Substitutions in a minibinder against a DUF3658 domain-containing protein

The binder covered a hydrophobic helical patch and the neighboring, largely acidic surface of a DUF3658 domain-containing protein from Pseudomonadota. All structures and changes in binding described here were computed, and none was measured.

Target sequence: MTPADDQDDPPLDADDLRAVAALTEDDLLAIDRAILASSSANWRKVALVVAIAMDAYPDQYYDVPDVFYSQRLRDLVSAGHLEAQGNLYRMRFSEVRLTLAGLDSEA

Starting binder, 84 residues: NKYSGFLGSEEDIKLQKMILKILKKNGKIDPDELKELFGAMGFDDDYAEEAAEEVKTEEGQKKVYKFLSNIYSRIEKRYLRKLQ

A model of the two together, with the target as the first chain:
Amino acid sequence: MTPADDQDDPPLDADDLRAVAALTEDDLLAIDRAILASSSANWRKVALVVAIAMDAYPDQYYDVPDVFYSQRLRDLVSAGHLEAQGNLYRMRFSEVRLTLAGLDSEA
Amino acid sequence: NKYSGFLGSEEDIKLQKMILKILKKNGKIDPDELKELFGAMGFDDDYAEEAAEEVKTEEGQKKVYKFLSNIYSRIEKRYLRKLQ
Repeated sequence: MTPADDQDDPPLDADDLRAVAALTEDDLLAIDRAILASSSANWRKVALVVAIAMDAYPDQYYDVPDVFYSQRLRDLVSAGHLEAQGNLYRMRFSEVRLTLAGLDSEA
Repeated sequence: NKYSGFLGSEEDIKLQKMILKILKKNGKIDPDELKELFGAMGFDDDYAEEAAEEVKTEEGQKKVYKFLSNIYSRIEKRYLRKLQ
């Protein structure tokens, strides 16, 4: 196939899409809040932010994949709550930190 | 793969083996092995250092064991589906 070091994170598979389709707006807000709570004013690897965020609800969102959390994280960057460096489609090789807007939301 | 730090089937298998090795030590997480694992997951070095210090206490052992058990369970489920 392709070399592992050149690949973006995998897309959602069929099982992932079913799990995501079952999420309500309140679930999405909980996931977004977990991502922001797992971030800080200091740069942090996206893989770490995602892992901590997933552990906030290990049972409730058991079937929701890490790549969906990284998708929500990218949306939070676009919305101005996080700033990023590196390729956000490779969570081991990218970083985020809270913006001023993101810090105010946490407070 | 559900965890991006585990992209590629070989990386998923390697991380699964590392996690299982730590969990099989009867709840005695070795700080140096934990730092190696968190590095392989793509976690920040300062976080890995803090976790390695944390597991020197019984409470830190329980917290990190639960964290790793949850990660392992999610990886194992996805990995087994791909093998079937």

The patch comprised target A47, L48, A51, I52 and M54, with Y62 and the acidic D15, D16, D55 and D63 around it. Each trial made substitutions in the incumbent, the best binder so far, and was compared with it.

With E11L/R78M, the predicted interaction with the target was essentially unaffected. Loop residue 11 exchanged an unfavorable proximity to target D5 for contact with A4. In helix 4, M78 gave up a salt bridge to target D16 and rested against P65. Gains and losses may have canceled, and the starting design stayed.

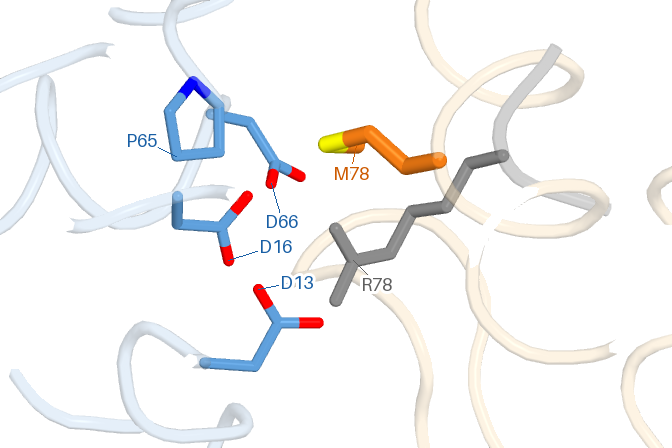
R78M near target D16 and P65, with the old side chain gray, the new one orange and target residues blue. Only one of the repeated predictions is pictured each time, with dashes for its possible hydrogen bonds; the text goes by what most predictions agree on, which may be fewer bonds.

Judged against the incumbent, N1Q/F43N conferred greatly diminished predicted binding, with no reliable pose. N1 had lacked steady contacts, whereas loop residue F43 had covered target A47, L48 and A51. A small polar amide probably suited that patch poorly.

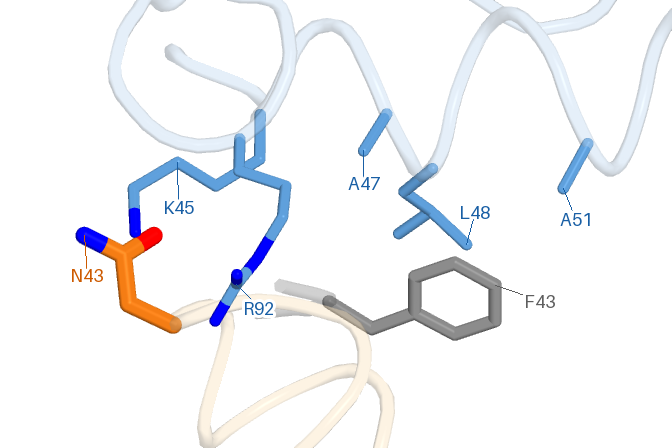
F43N overlaid on the earlier pose, near target A47, L48 and A51.

When Y3S/N26P was modeled, the complex was stabilized, and this variant became the incumbent. Neither loop position had made steady contact, and afterward S3 only grazed target P10. Binder K2, however, gained a hydrogen bond to the target Q7 backbone and a salt bridge to D9. Altered loop conformation might have helped, but neither substitution could be credited separately.

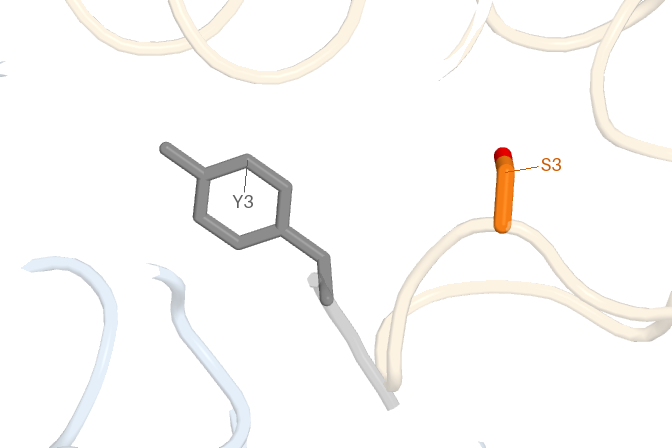
Y3S, with the old binder overlaid on the new pose.

What F6G/A40L did to predicted binding was essentially nothing, and the incumbent stayed. Loop residue F6 had lain against target A47, A51, M54, D66 and M91, and glycine lost all of this. L40 in helix 2 made a backbone hydrogen bond to target R92, which alanine had only brushed. The pose shifted, and new contacts, including a salt bridge from binder D12 to target R92, perhaps compensated.

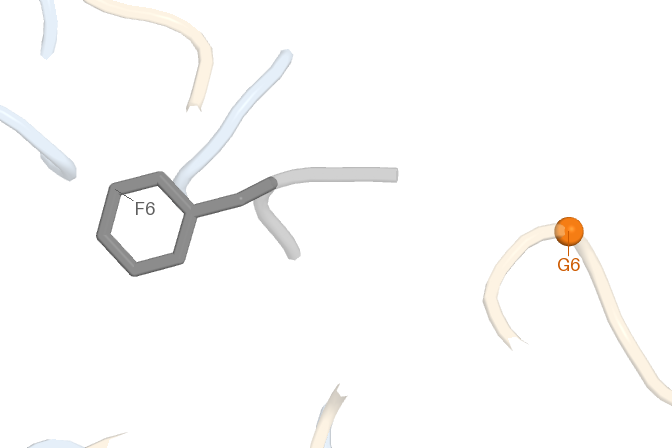
F6G, with the old binder overlaid on the new pose.

R74M/R78L made the design a much poorer predicted binder, without a credible pose. In helix 4, R74 had hydrogen-bonded to the target backbone at M54, Y61, Y62 and V64, and R78 had paired with D16. Neither replacement side chain could do this. Since methionine had been tolerated at 78, the loss of polar bonding at 74 was the likelier cause.

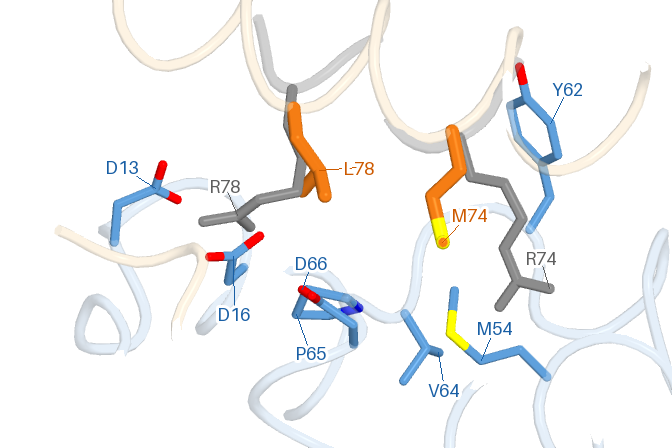
R74M/R78L overlaid on the earlier pose, near target D16, M54, Y62 and V64.

Y47W/R74Y raised predicted binding and was carried forward. W47 in helix 3 met target L48 and I52 as tyrosine had, with a larger ring. Y74 gave up arginine's backbone bonds, lay against target M54, P65 and D66, and hydrogen-bonded to both the backbone and side chain of D66. Binder F6 also gained a backbone bond to D66. Tyrosine's ring and hydroxyl plausibly suited this partly nonpolar site, though the substitutions were not separated.

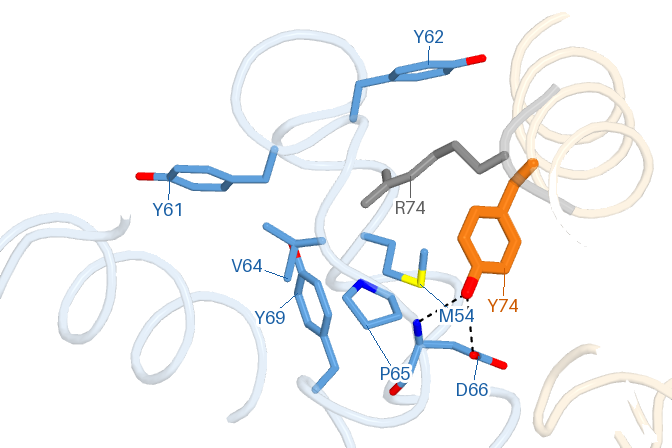
R74Y among target M54, Y62, P65 and D66.

With K2N/Y74R, the modeled interaction suffered. Loop residue K2 had formed salt bridges with target D5 and D9, while the shorter, neutral asparagine retained only contact with P10. R74 recovered backbone bonds around target Y62 but lost tyrosine's hold on D66. Either loss could have mattered.

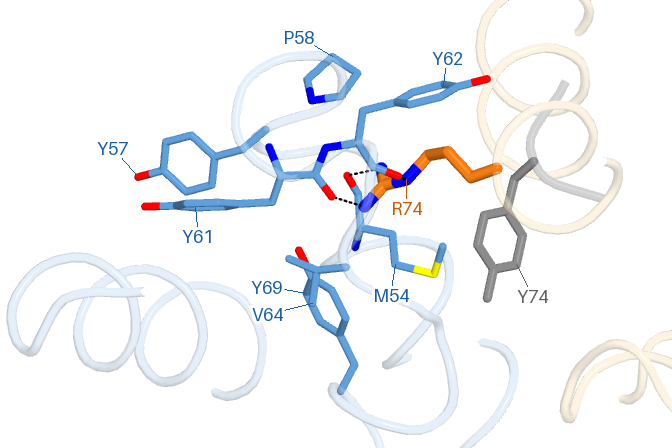
Y74R near target M54, Y61 and Y62.

Against the incumbent, G5S/R81K conferred sharply diminished predicted binding. Loop residue G5 had made a backbone hydrogen bond to target D66, and R81 in helix 4 had bridged D13, D15 and D16. The pose shifted and neither replacement held a steady contact. Lysine kept the charge but may have lacked the spread of hydrogen bonds that arginine offered.

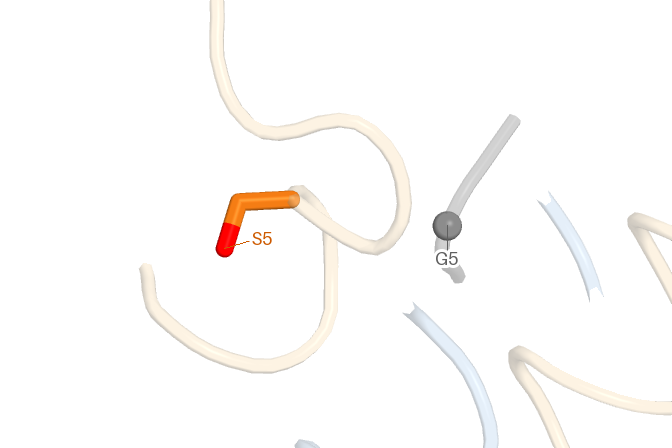
G5S, with the old binder overlaid on the new pose.

When M41L/Y74R was modeled, the complex was destabilized. Position 41 in helix 2 only skimmed target A47 and R92 with either side chain. R74 again exchanged target D66 for the backbone around Y62, and binder N70 lost its hydrogen bond to target D55, making position 74 the more probable cause.

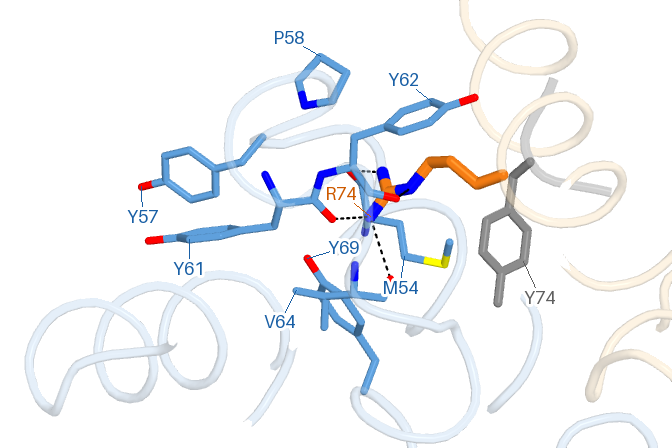
Y74R beside target M54, Y61, Y62 and V64.

What G5S/Y74R did to predicted binding was reduce it. S5 fitted against target D9 and P10 and hydrogen-bonded to D66, but binder K2 lost its links to target Q7 and D9, and R74 lacked tyrosine's D66 bonds. Serine could thus be accommodated, perhaps at its neighbor's expense.

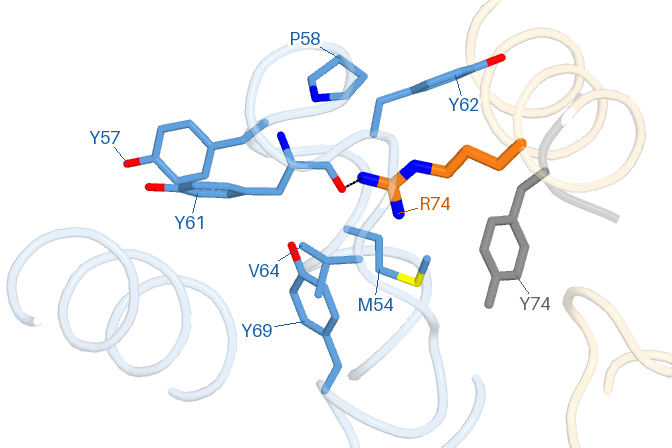
Y74R alongside target M54, Y61 and Y62.

G5S/D32E made the design a far poorer predicted binder, with no dependable placement. D32 in helix 2 had no steady target contact, and glutamate kept its charge. Suspicion therefore fell on position 5, where glycine may have allowed a backbone shape that serine disfavored.

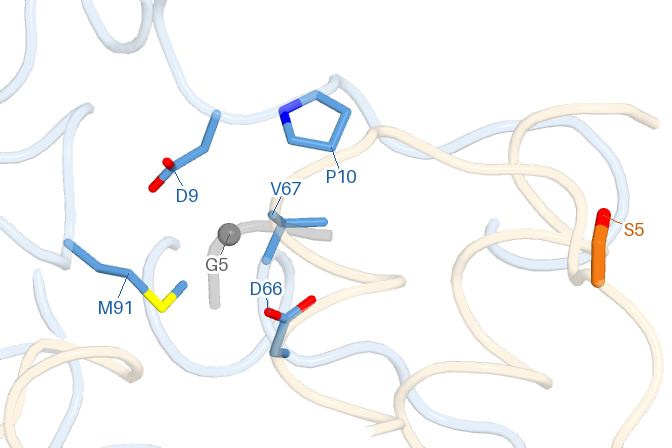
G5S overlaid on the earlier pose, near target D9, P10 and D66.

Here S3N/Y74R lowered predicted binding. N3 grazed target P10 just as serine had, while R74 again forfeited the D66 bonds. Arginine had now accompanied a decline with several different partner substitutions, which suggested that tyrosine suited this position better.

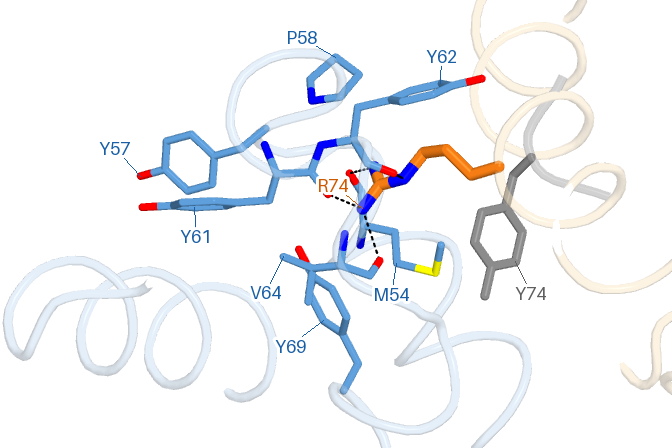
Y74R next to target M54, Y61, Y62 and V64.

With W47F/R81I, the predicted interaction suffered severely, and no trustworthy pose emerged. Phenylalanine offered target L48 and I52 a smaller ring, and isoleucine could not replace R81's salt bridges to the target aspartates. Both changes could have contributed.

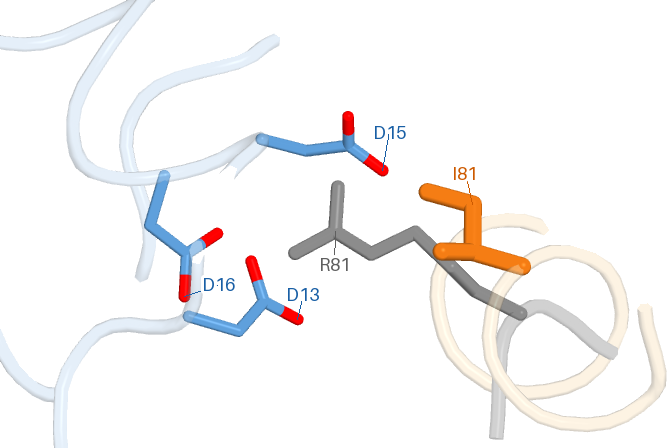
R81I overlaid on the earlier pose, near target D13, D15 and D16.

Judged against the incumbent, K2N/G5S conferred much weaker predicted binding and left the pose unresolved. The pair removed the charge facing target D5 and D9 and altered the glycine bonded to D66, probably loosening the binder's N-terminal loop.

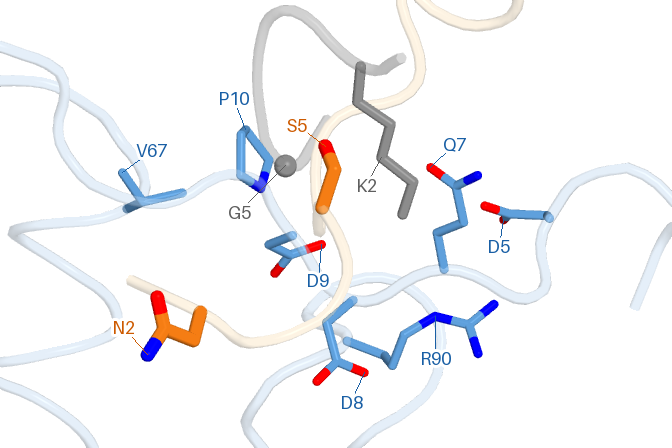
K2N/G5S overlaid on the earlier pose, near target D5, Q7 and D9.

When K2N/A40L was modeled, the complex was strongly destabilized and had no reliable arrangement. A40 had bonded through its backbone to target R92, as leucine had also managed earlier. That pointed toward the loss of K2's salt bridges, though it did not explain so large a decline.

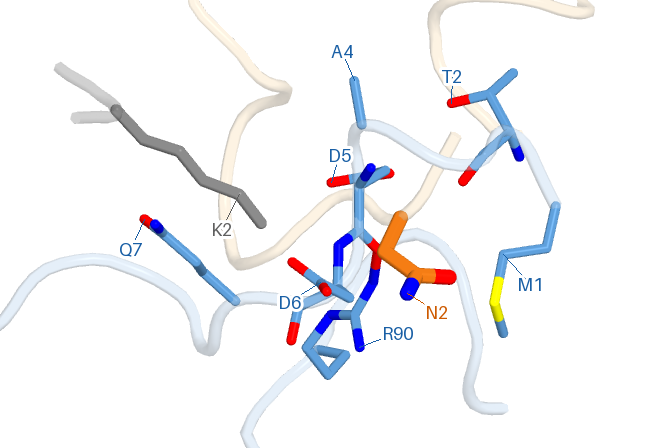
K2N overlaid on the earlier pose, near target D5, Q7 and R90.

What F67G/R81V did to predicted binding was reduce it drastically, leaving no convincing pose. F67 in helix 4 had rested against target A51 and D55. Glycine removed that ring and may have weakened the helix, while valine offered no charge to the target aspartates around position 81.

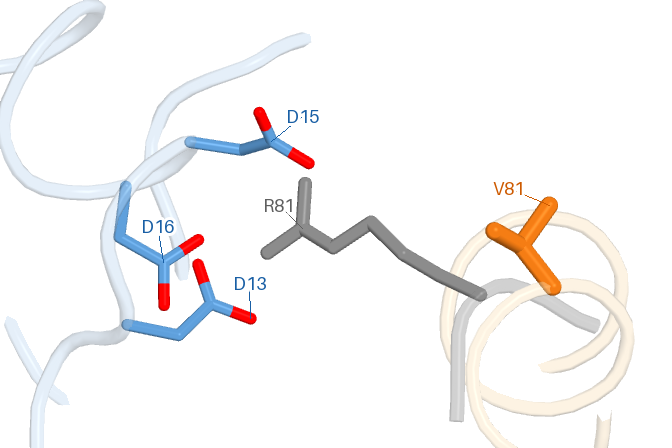
R81V overlaid on the earlier pose, near target D13, D15 and D16.

N1G/S4K made the design a much poorer predicted binder. G1 lost a marginal contact with target Q7, and K4 only brushed the acidic target loop around D8 and D9. The pose shifted, breaking binder K2's salt bridge to target D9 and binder G5's bond to target D66. The longer side chain may have displaced the loop despite its complementary charge.

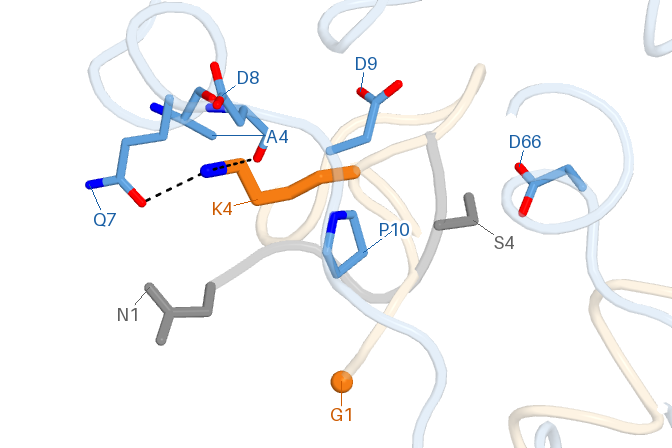
S4K and N1G near target Q7, D8, D9 and D66.

Here G5S/S9D lowered predicted binding steeply, and the binder could not be placed with confidence. Loop residue S9 had sat at the edge of target A4 and D5, so aspartate plausibly added charge repulsion to the loss of glycine's flexibility.

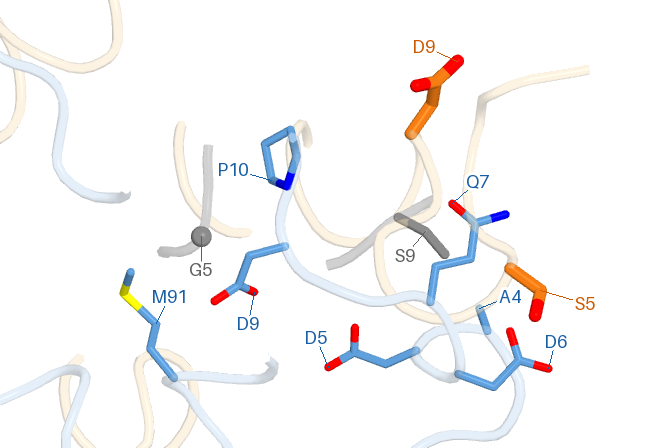
G5S/S9D overlaid on the earlier pose, near target A4, D5, D9 and P10.

With F67L/N70S, the modeled interaction suffered heavily, and the pose was uncertain. Both substitutions shortened helix 4 side chains. Leucine probably covered target A51 less fully, and serine may not have reached target D55, to which N70 had hydrogen-bonded.

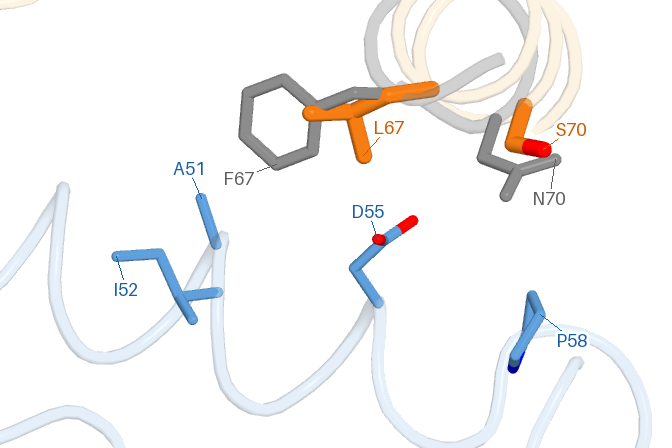
F67L/N70S overlaid on the earlier pose, near target A51 and D55.

The best design overall carried Y3S/N26P/Y47W/R74Y. Its modeled interface was confident, and its predicted binding was far better than that of the starting design.

Final binder: NKSSGFLGSEEDIKLQKMILKILKKPGKIDPDELKELFGAMGFDDDWAEEAAEEVKTEEGQKKVYKFLSNIYSYIEKRYLRKLQ

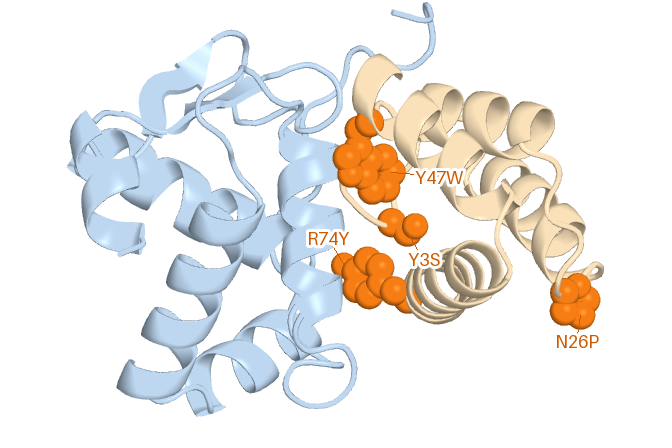
The final complex, with the target pale blue, the binder pale orange and side chains that differ from the start as orange spheres.

Because substitutions came in pairs, the preferences at single positions remained inferences. The predictions favored aromatic side chains at binder positions 43, 47 and 67 over the target's hydrophobic helix, with tyrosine at 74 spanning target M54, P65 and D66. Around that core they favored lysine at 2 for target D5 and D9, arginine at 81 for target D13, D15 and D16, asparagine at 70 for target D55, and glycine at 5. Binder D44 and K77 also lined the interface but went untested, while F6 and R78 could each be replaced in one pairing without a net predicted cost. The predictions argued against shrinking the aromatics at 43, 47 and 67, putting arginine or methionine at 74, replacing K2, G5 or R81, and introducing a long side chain at 4 or an acidic one at 9.